# Mutating an antibody against a Roadblock/LAMTOR2 domain

A helical glutamate, with an aspartate close by on one side and a leucine on the other, marks a site where negative charge meets nonpolar surface. It belongs to the target, a Roadblock/LAMTOR2 domain-containing protein from Flavobacteriaceae, possibly shown here as a single domain. All structures and binding outcomes below are computed predictions, not laboratory measurements.

Target: MQLFFKQFGEDLKKNIPGFIAVTITEVRTGIVYYSQSEDPNYDSELSSSFCVEIVRAKMNSIIATNLKYQKIDTIIINLTSQIHLIDVSDNGKYFIYLTLNDNKNFNLGITKLRLNRYKQEIKLVQQKKK

Starting antibody Fv: VH: QVQLQQSRAELARPGASVKMSCKASGYFFANKRMQWVKQRPGQALEWIGYIDLEILYPKNNQKFKDKATLTADKSSSTAYMQLSSLTSDDSAVYYCARKDVATAYWGQGTTLTVSS VL: DIVLTQSPAILSVTPGDSVSLSCRASQSVYRFFHWYQQRSHESPRLLITYREVLASGIPSRFSGNGSGTDFTLNINSVETEDFGMYFCQQSFSLPRTFGGGTKLEIK

Predicted complex (target, then binder):
Amino acid sequence: MQLFFKQFGEDLKKNIPGFIAVTITEVRTGIVYYSQSEDPNYDSELSSSFCVEIVRAKMNSIIATNLKYQKIDTIIINLTSQIHLIDVSDNGKYFIYLTLNDNKNFNLGITKLRLNRYKQEIKLVQQKKK
Amino acid sequence: QVQLQQSRAELARPGASVKMSCKASGYFFANKRMQWVKQRPGQALEWIGYIDLEILYPKNNQKFKDKATLTADKSSSTAYMQLSSLTSDDSAVYYCARKDVATAYWGQGTTLTVSS
Amino acid sequence: DIVLTQSPAILSVTPGDSVSLSCRASQSVYRFFHWYQQRSHESPRLLITYREVLASGIPSRFSGNGSGTDFTLNINSVETEDFGMYFCQQSFSLPRTFGGGTKLEIK
């Protein structure tokens, strides 16, 4: 468990251009299980807890519009100078919230591949809570 | 396992400065922020500020901006608070605290007594 | 600064009673609202975080609810270890602020 979060945080910090912050948050409660930030003026935990409302609203939207067997993969929010990524775990119980500065070196595909590795391992962290 | 150990009680004269410490041991999953809180006898808690232990950047309550200076040593996982220009109003118990997931960890408190 | 107003200041009860403690914020703090217990001569202890989430190791007789400005801590069937001070706290805005406290006392 400690090794997973250490690898996760260091990998994203070193390898994602413009990295500002990352969190792992439980969809049901809004509890932040992991947080790392490079910006002292940005409260990534506060921001991540608001993202719960976005994730829940889209999940409800999928049900209400009868998009059977669909689930959220990634939500991308482009701010004026920042990119915010919400990457929901395979079981829908957690999301990775990644914040970065908009920059020409950003590659969505590579970033999603990195996040996909850790989305699977988040399920394993759940199993160990017992 | 997980502990916040604070430095021992301090006795100081008016006008002096004191620096107290809070050492974190054990593993923390989330939140790198060490909070500092003041409590005078029989009174409510008062938020002084926090310092992020990873990037070593403090956020102070404006009320304490000229009173408290928050620093940290990342390698020893220790946060420090320096109180300056002490007066009798600074006599209190000072706590450090850190939230991790749905758990809050509090130090045992450092009592500061300011008397002439 | 966001002012948190707790009521009542003192609440006297018999073990086994169920009680509710109130805290009102001067502006919306959404769900960034927390409850702490402090027994005599002890450090504070987190009871409820994010308005309604039970903290680790806290018995289920404690629960929280509320809106963005009006919050309630509920204690079902008060036990003798529950007597002490209760503080609310908001973490939506800096500076973080605490309520003045409610003393839960026997009788």

Antibody residues are marked HC (heavy chain) or LC (light chain) and numbered sequentially along each chain. Each round is compared with the working design, the best one so far.

## Round 1: HC V101H and LC R31E

What do histidine in CDR-H3 and a charge reversal in CDR-L1 do?

Result: Predicted binding is greatly reduced, and the starting design stays. HC V101 lies against target I31 and Y33, while LC R31 hydrogen-bonds to the backbone of target T29. The variant cannot be placed reliably. Either mutation could disturb these contacts.

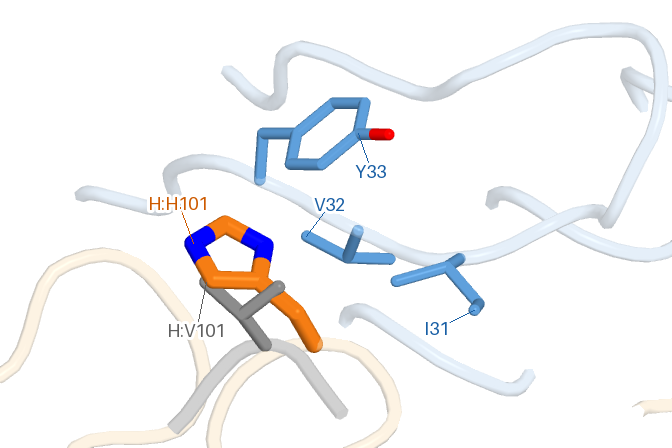
HC V101H near target I31, V32 and Y33, with the old side chain gray, the new one orange and target residues blue. These views use one predicted model apiece and draw its polar contacts as dashes; the text follows the consensus of the predictions, so the two can differ.

## Round 2: HC I55F and LC Y30F

How does phenylalanine fare in CDR-H2 and CDR-L1?

Result: The pair is expected to enhance affinity, and both mutations enter the working design. HC F55 keeps the contact with target P40 and adds E38, plausibly because a ring covers more of that loop. LC F30 still meets target F50 without the hydroxyl. Elsewhere, HC K99 gains a salt bridge to target E45, and HC R33 a hydrogen bond to the backbone of target Y42. Neither mutation can be credited alone.

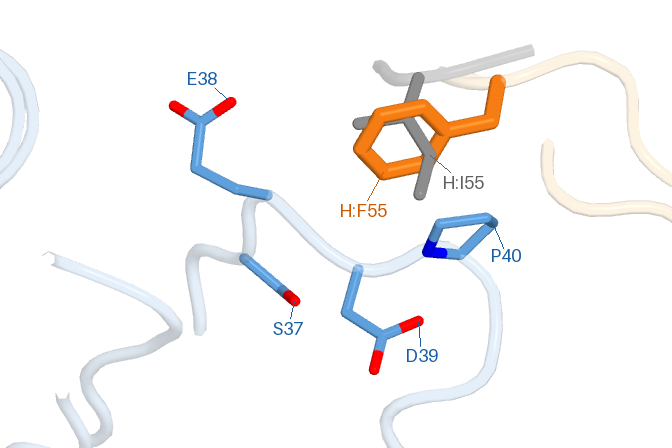
HC I55F beside target S37, E38, D39 and P40.

## Round 3: HC R33Y and LC R31Q

What happens when arginines in CDR-H1 and CDR-L1 become neutral residues?

Result: Predicted binding falls sharply, so both arginines stay. HC R33 pairs with target D43 and hydrogen-bonds to the target backbone at P40 and Y42. LC R31 bonds to the backbone of target T29, though near the like-charged target R56. The variant's placement is uncertain, but tyrosine cannot form the salt bridge, which may contribute.

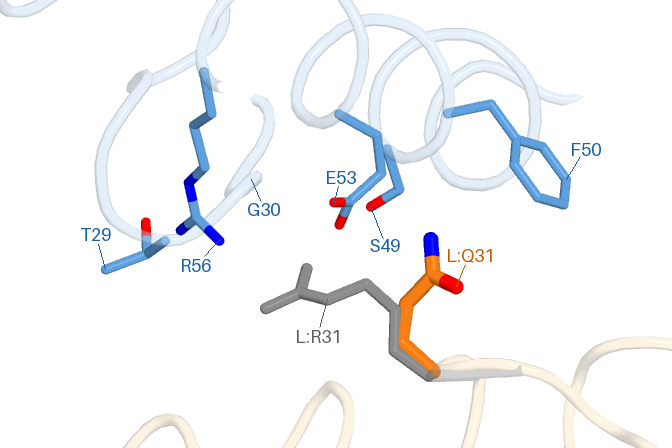
LC R31Q, overlaid on the earlier pose, near target T29, E53 and R56.

## Round 4: HC P58T

What does exchanging a CDR-H2 proline for threonine do?

Result: Predicted binding is reduced, and proline is retained. Neither residue touches the target consistently, so contacts do not explain the loss. Proline's rigidity may help shape the loop.

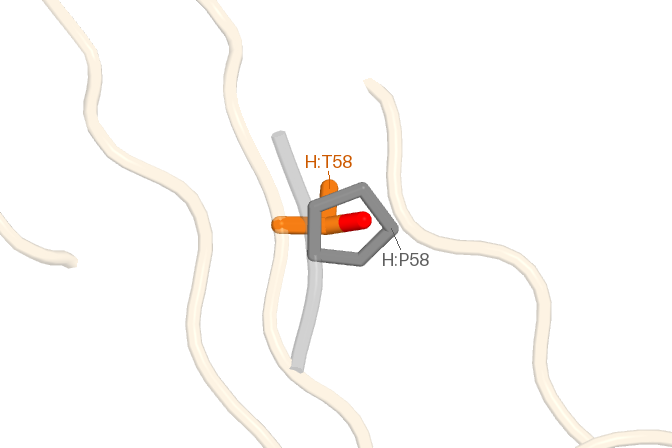
HC P58T, with no target residue close enough to draw.

## Round 5: LC F30L and LC F32I

How do aliphatic side chains compare with rings in CDR-L1?

Result: Predicted binding is essentially unchanged, and the pair is not adopted. LC L30 still meets target F50. LC I32 keeps target L46 and S49 but loses F50, while LC Y50 gains target G30. Smaller nonpolar side chains appear adequate against this helix.

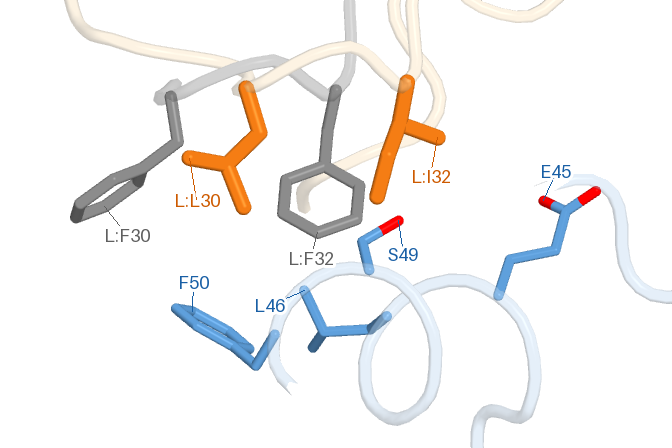
LC F32I and LC F30L with target E45, L46, S49 and F50.

## Round 6: HC F29M and LC V53D

What follows from methionine in CDR-H1 and aspartate in CDR-L2?

Result: A large drop in affinity is predicted, and both are discarded. HC F29 contacts target M1, Q2, F5 and Y34 and shares a backbone hydrogen bond with target S35. LC V53 rests on target T29. No dependable complex emerges for the variant. Burying a charge in valine's place could be costly, but its effect is not isolated.

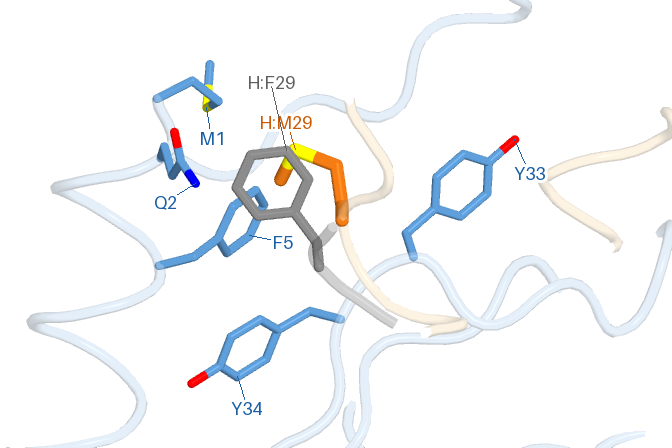
HC F29M among target M1, Q2, F5, Y33 and Y34.

## Round 7: HC Y27F and LC F32Y

What if CDR-H1 loses a hydroxyl and CDR-L1 gains one?

Result: The mutations are expected to reduce affinity greatly, and neither is kept. HC Y27 touches target Q2, and LC F32 sits against target L46, S49 and F50. The variant's contacts cannot be assigned with confidence. The added hydroxyl might crowd the helix, or the removed one might matter.

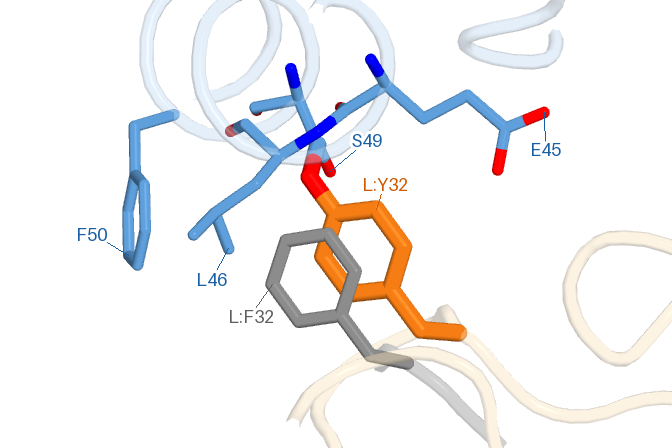
LC F32Y facing target E45, L46, S49 and F50.

## Round 8: HC A30W and LC F30K

How does the interface respond to tryptophan in CDR-H1 and lysine in CDR-L1?

Result: Predicted binding is reduced, so the working design stands. HC W30 retains alanine's contacts with target V32 and Y33 and adds Y34 and S35. LC K30, however, only grazes target F50, on which the ring rests. LC F32 also loses target F50, and HC K99 and LC Y50 lose target E45. Extra contact on the strand apparently fails to offset losses on the helix.

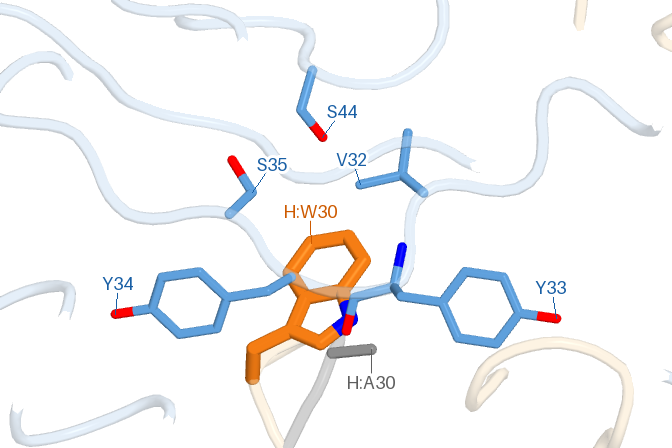
HC A30W near target V32, Y33, Y34 and S35, with the old binder overlaid on the new pose.

## Round 9: LC S91L and LC F92M

What do leucine and methionine do in CDR-L3?

Result: Expected affinity stays about level, and neither is carried forward. LC S91 has no stable target contact, and leucine there merely brushes target L46. LC M92 keeps target F50 but gives up L46, while LC Y50 picks up target G30. These shifts may cancel out.

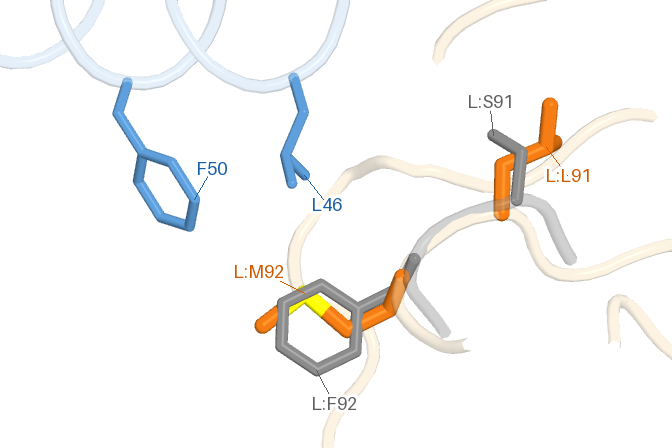
LC F92M and LC S91L beside target L46 and F50.

## Round 10: LC F32P and LC V53F

What is the effect of proline in CDR-L1 with phenylalanine in CDR-L2?

Result: Predicted binding is much reduced, and the pair is dropped. LC F32 covers target L46, S49 and F50, and LC V53 meets target T29, but the variant has no trustworthy placement. Proline may distort its loop, or the new ring may be too bulky.

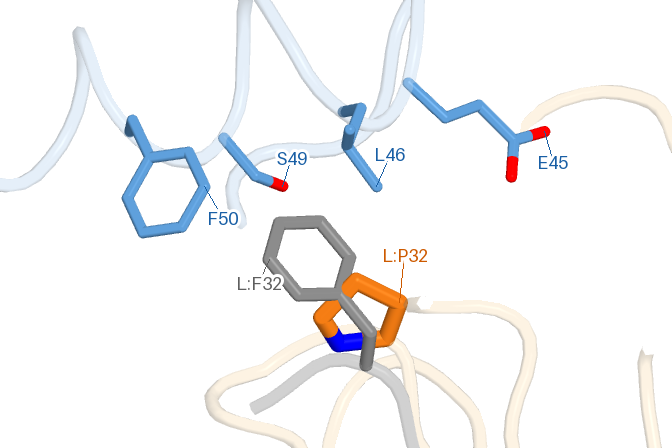
LC F32P, overlaid on the earlier pose, with target E45, L46, S49 and F50.

## Round 11: LC F32L

How does leucine alone fare at this CDR-L1 position?

Result: Predicted binding is improved, and LC L32 joins the working design. It keeps target L46 and S49 and releases F50. HC F55 gains target D39, LC R31 gains target S49, and HC A102 replaces HC V101 against target I31. The smaller side chain may let neighbouring loops settle differently. Isoleucine meets the same residues in round 5 without a predicted gain, so side-chain shape or the accompanying LC F30L may matter.

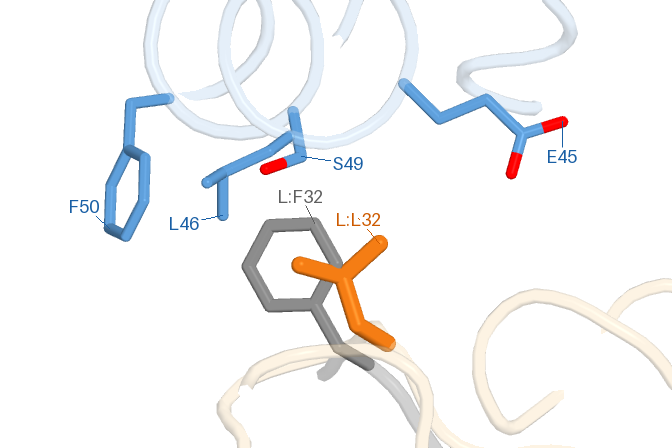
LC F32L against target E45, L46, S49 and F50.

## Round 12: LC V53I

What does an extra carbon do in CDR-L2?

Result: No appreciable change in affinity is predicted, and valine remains. Both side chains rest on target T29, and the added carbon finds no new partner.

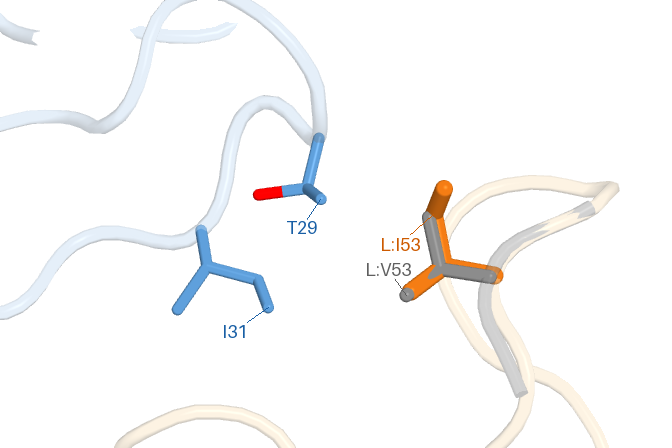
LC V53I near target T29 and I31.

## Round 13: HC R33L

What happens when leucine replaces the CDR-H1 arginine?

Result: This mutation is expected to reduce affinity and is set aside. Leucine makes only glancing contact with target D43, losing both the salt bridge and the hydrogen bond to the backbone of target Y42. In line with round 3, this acidic loop seems to prefer a positively charged hydrogen-bond donor.

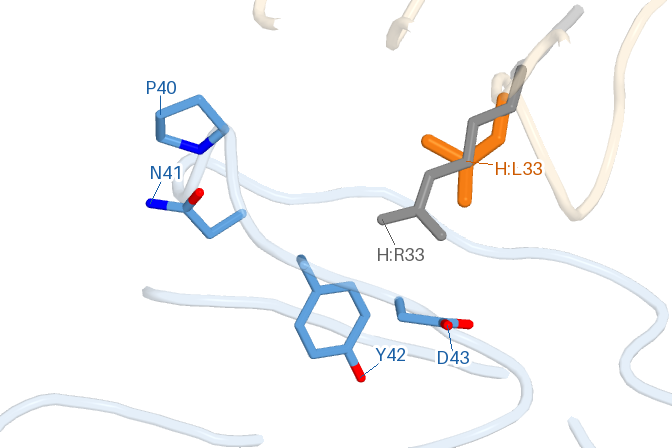
HC R33L beside target P40, N41, Y42 and D43.

## Round 14: HC F29S and LC S91R

What comes of serine in CDR-H1 and arginine in CDR-L3?

Result: Together they improve predicted binding, and both are adopted. LC R91 forms a salt bridge with target E45, where serine has no lasting contact. HC S29 loses target Q2, keeps F5 and the backbone bond to S35, and adds a hydrogen bond to the backbone of target Y33. Elsewhere, HC Y27 gains target F5 and HC V101 regains target I31, while HC F55 loses target D39 and HC K59 loses target N41. The new polar bonds plausibly help, though their contributions cannot be separated.

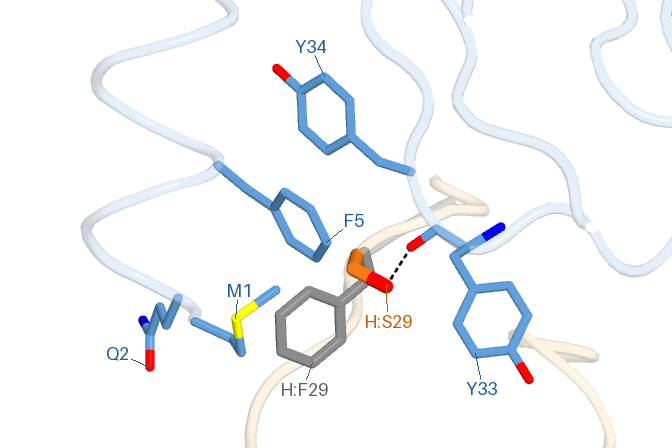
HC F29S among target M1, Q2, F5, Y33 and Y34.

## Round 15: HC K99R and HC D100N

How do arginine and asparagine compare with lysine and aspartate in CDR-H3?

Result: Predicted binding is about the same, leaving the working design as it is. HC R99 preserves lysine's salt bridge to target E45, suggesting that either cation serves. Neither HC D100 nor HC N100 engages the target steadily, and HC A30 loses its contact with target Y34.

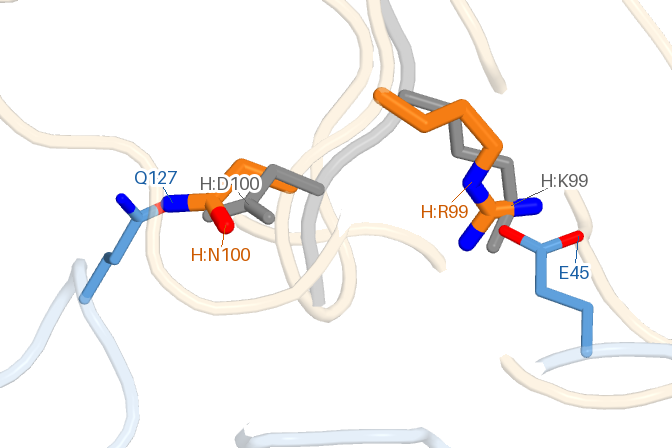
HC K99R and HC D100N with target E45 and Q127.

## The final design

The best design overall comes from round 14 and carries HC F29S, HC I55F, LC Y30F, LC F32L and LC S91R. Its predicted binding is greatly improved over the start, and its interface is modelled with confidence.

Final antibody Fv: VH: QVQLQQSRAELARPGASVKMSCKASGYFSANKRMQWVKQRPGQALEWIGYIDLEFLYPKNNQKFKDKATLTADKSSSTAYMQLSSLTSDDSAVYYCARKDVATAYWGQGTTLTVSS VL: DIVLTQSPAILSVTPGDSVSLSCRASQSVFRLFHWYQQRSHESPRLLITYREVLASGIPSRFSGNGSGTDFTLNINSVETEDFGMYFCQQRFSLPRTFGGGTKLEIK

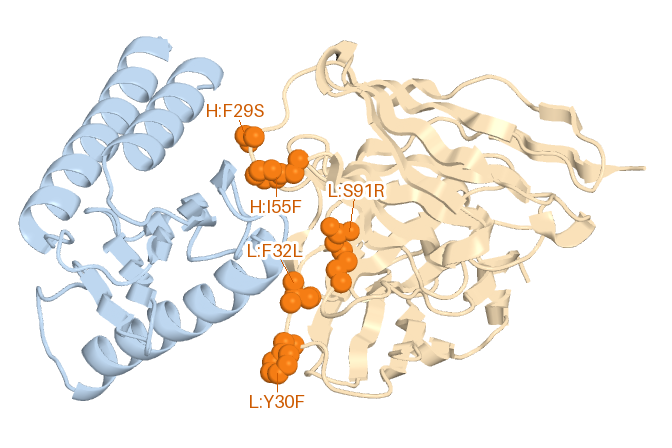
The final complex, with the target pale blue, the binder pale orange and side chains that differ from the start as orange spheres.

## What this target wants from a binder

The predictions favor positive charge opposite the acidic patch. HC K99 and LC R91 pair with target E45, which also accepts a hydrogen bond from LC Y50. HC R33 and LC R96 pair with target D43. Of these, only HC R33 is supported by a single mutation.

Around those charges, they favor nonpolar side chains of suitable size. Leucine is preferred to phenylalanine at LC 32, against target L46 and S49. LC F30 and LC F92 cover target F50, where leucine and methionine, respectively, appear tolerated. The rings of HC F55 and HC Y57 meet target P40, while the compact HC V101, HC A102 and LC V53 meet target I31. Along the strand from target Y33 to S35, a small serine at HC 29 can hydrogen-bond to the backbone.

The predictions argue against replacing HC R33 with a neutral residue or HC P58 with threonine. Less certainly, because these mutations come in pairs, they disfavor charge at LC 30, tyrosine or proline at LC 32, aspartate or phenylalanine at LC 53, and replacing LC R31. They also favor keeping the contacts around target E45 and F50 over adding bulk at their expense.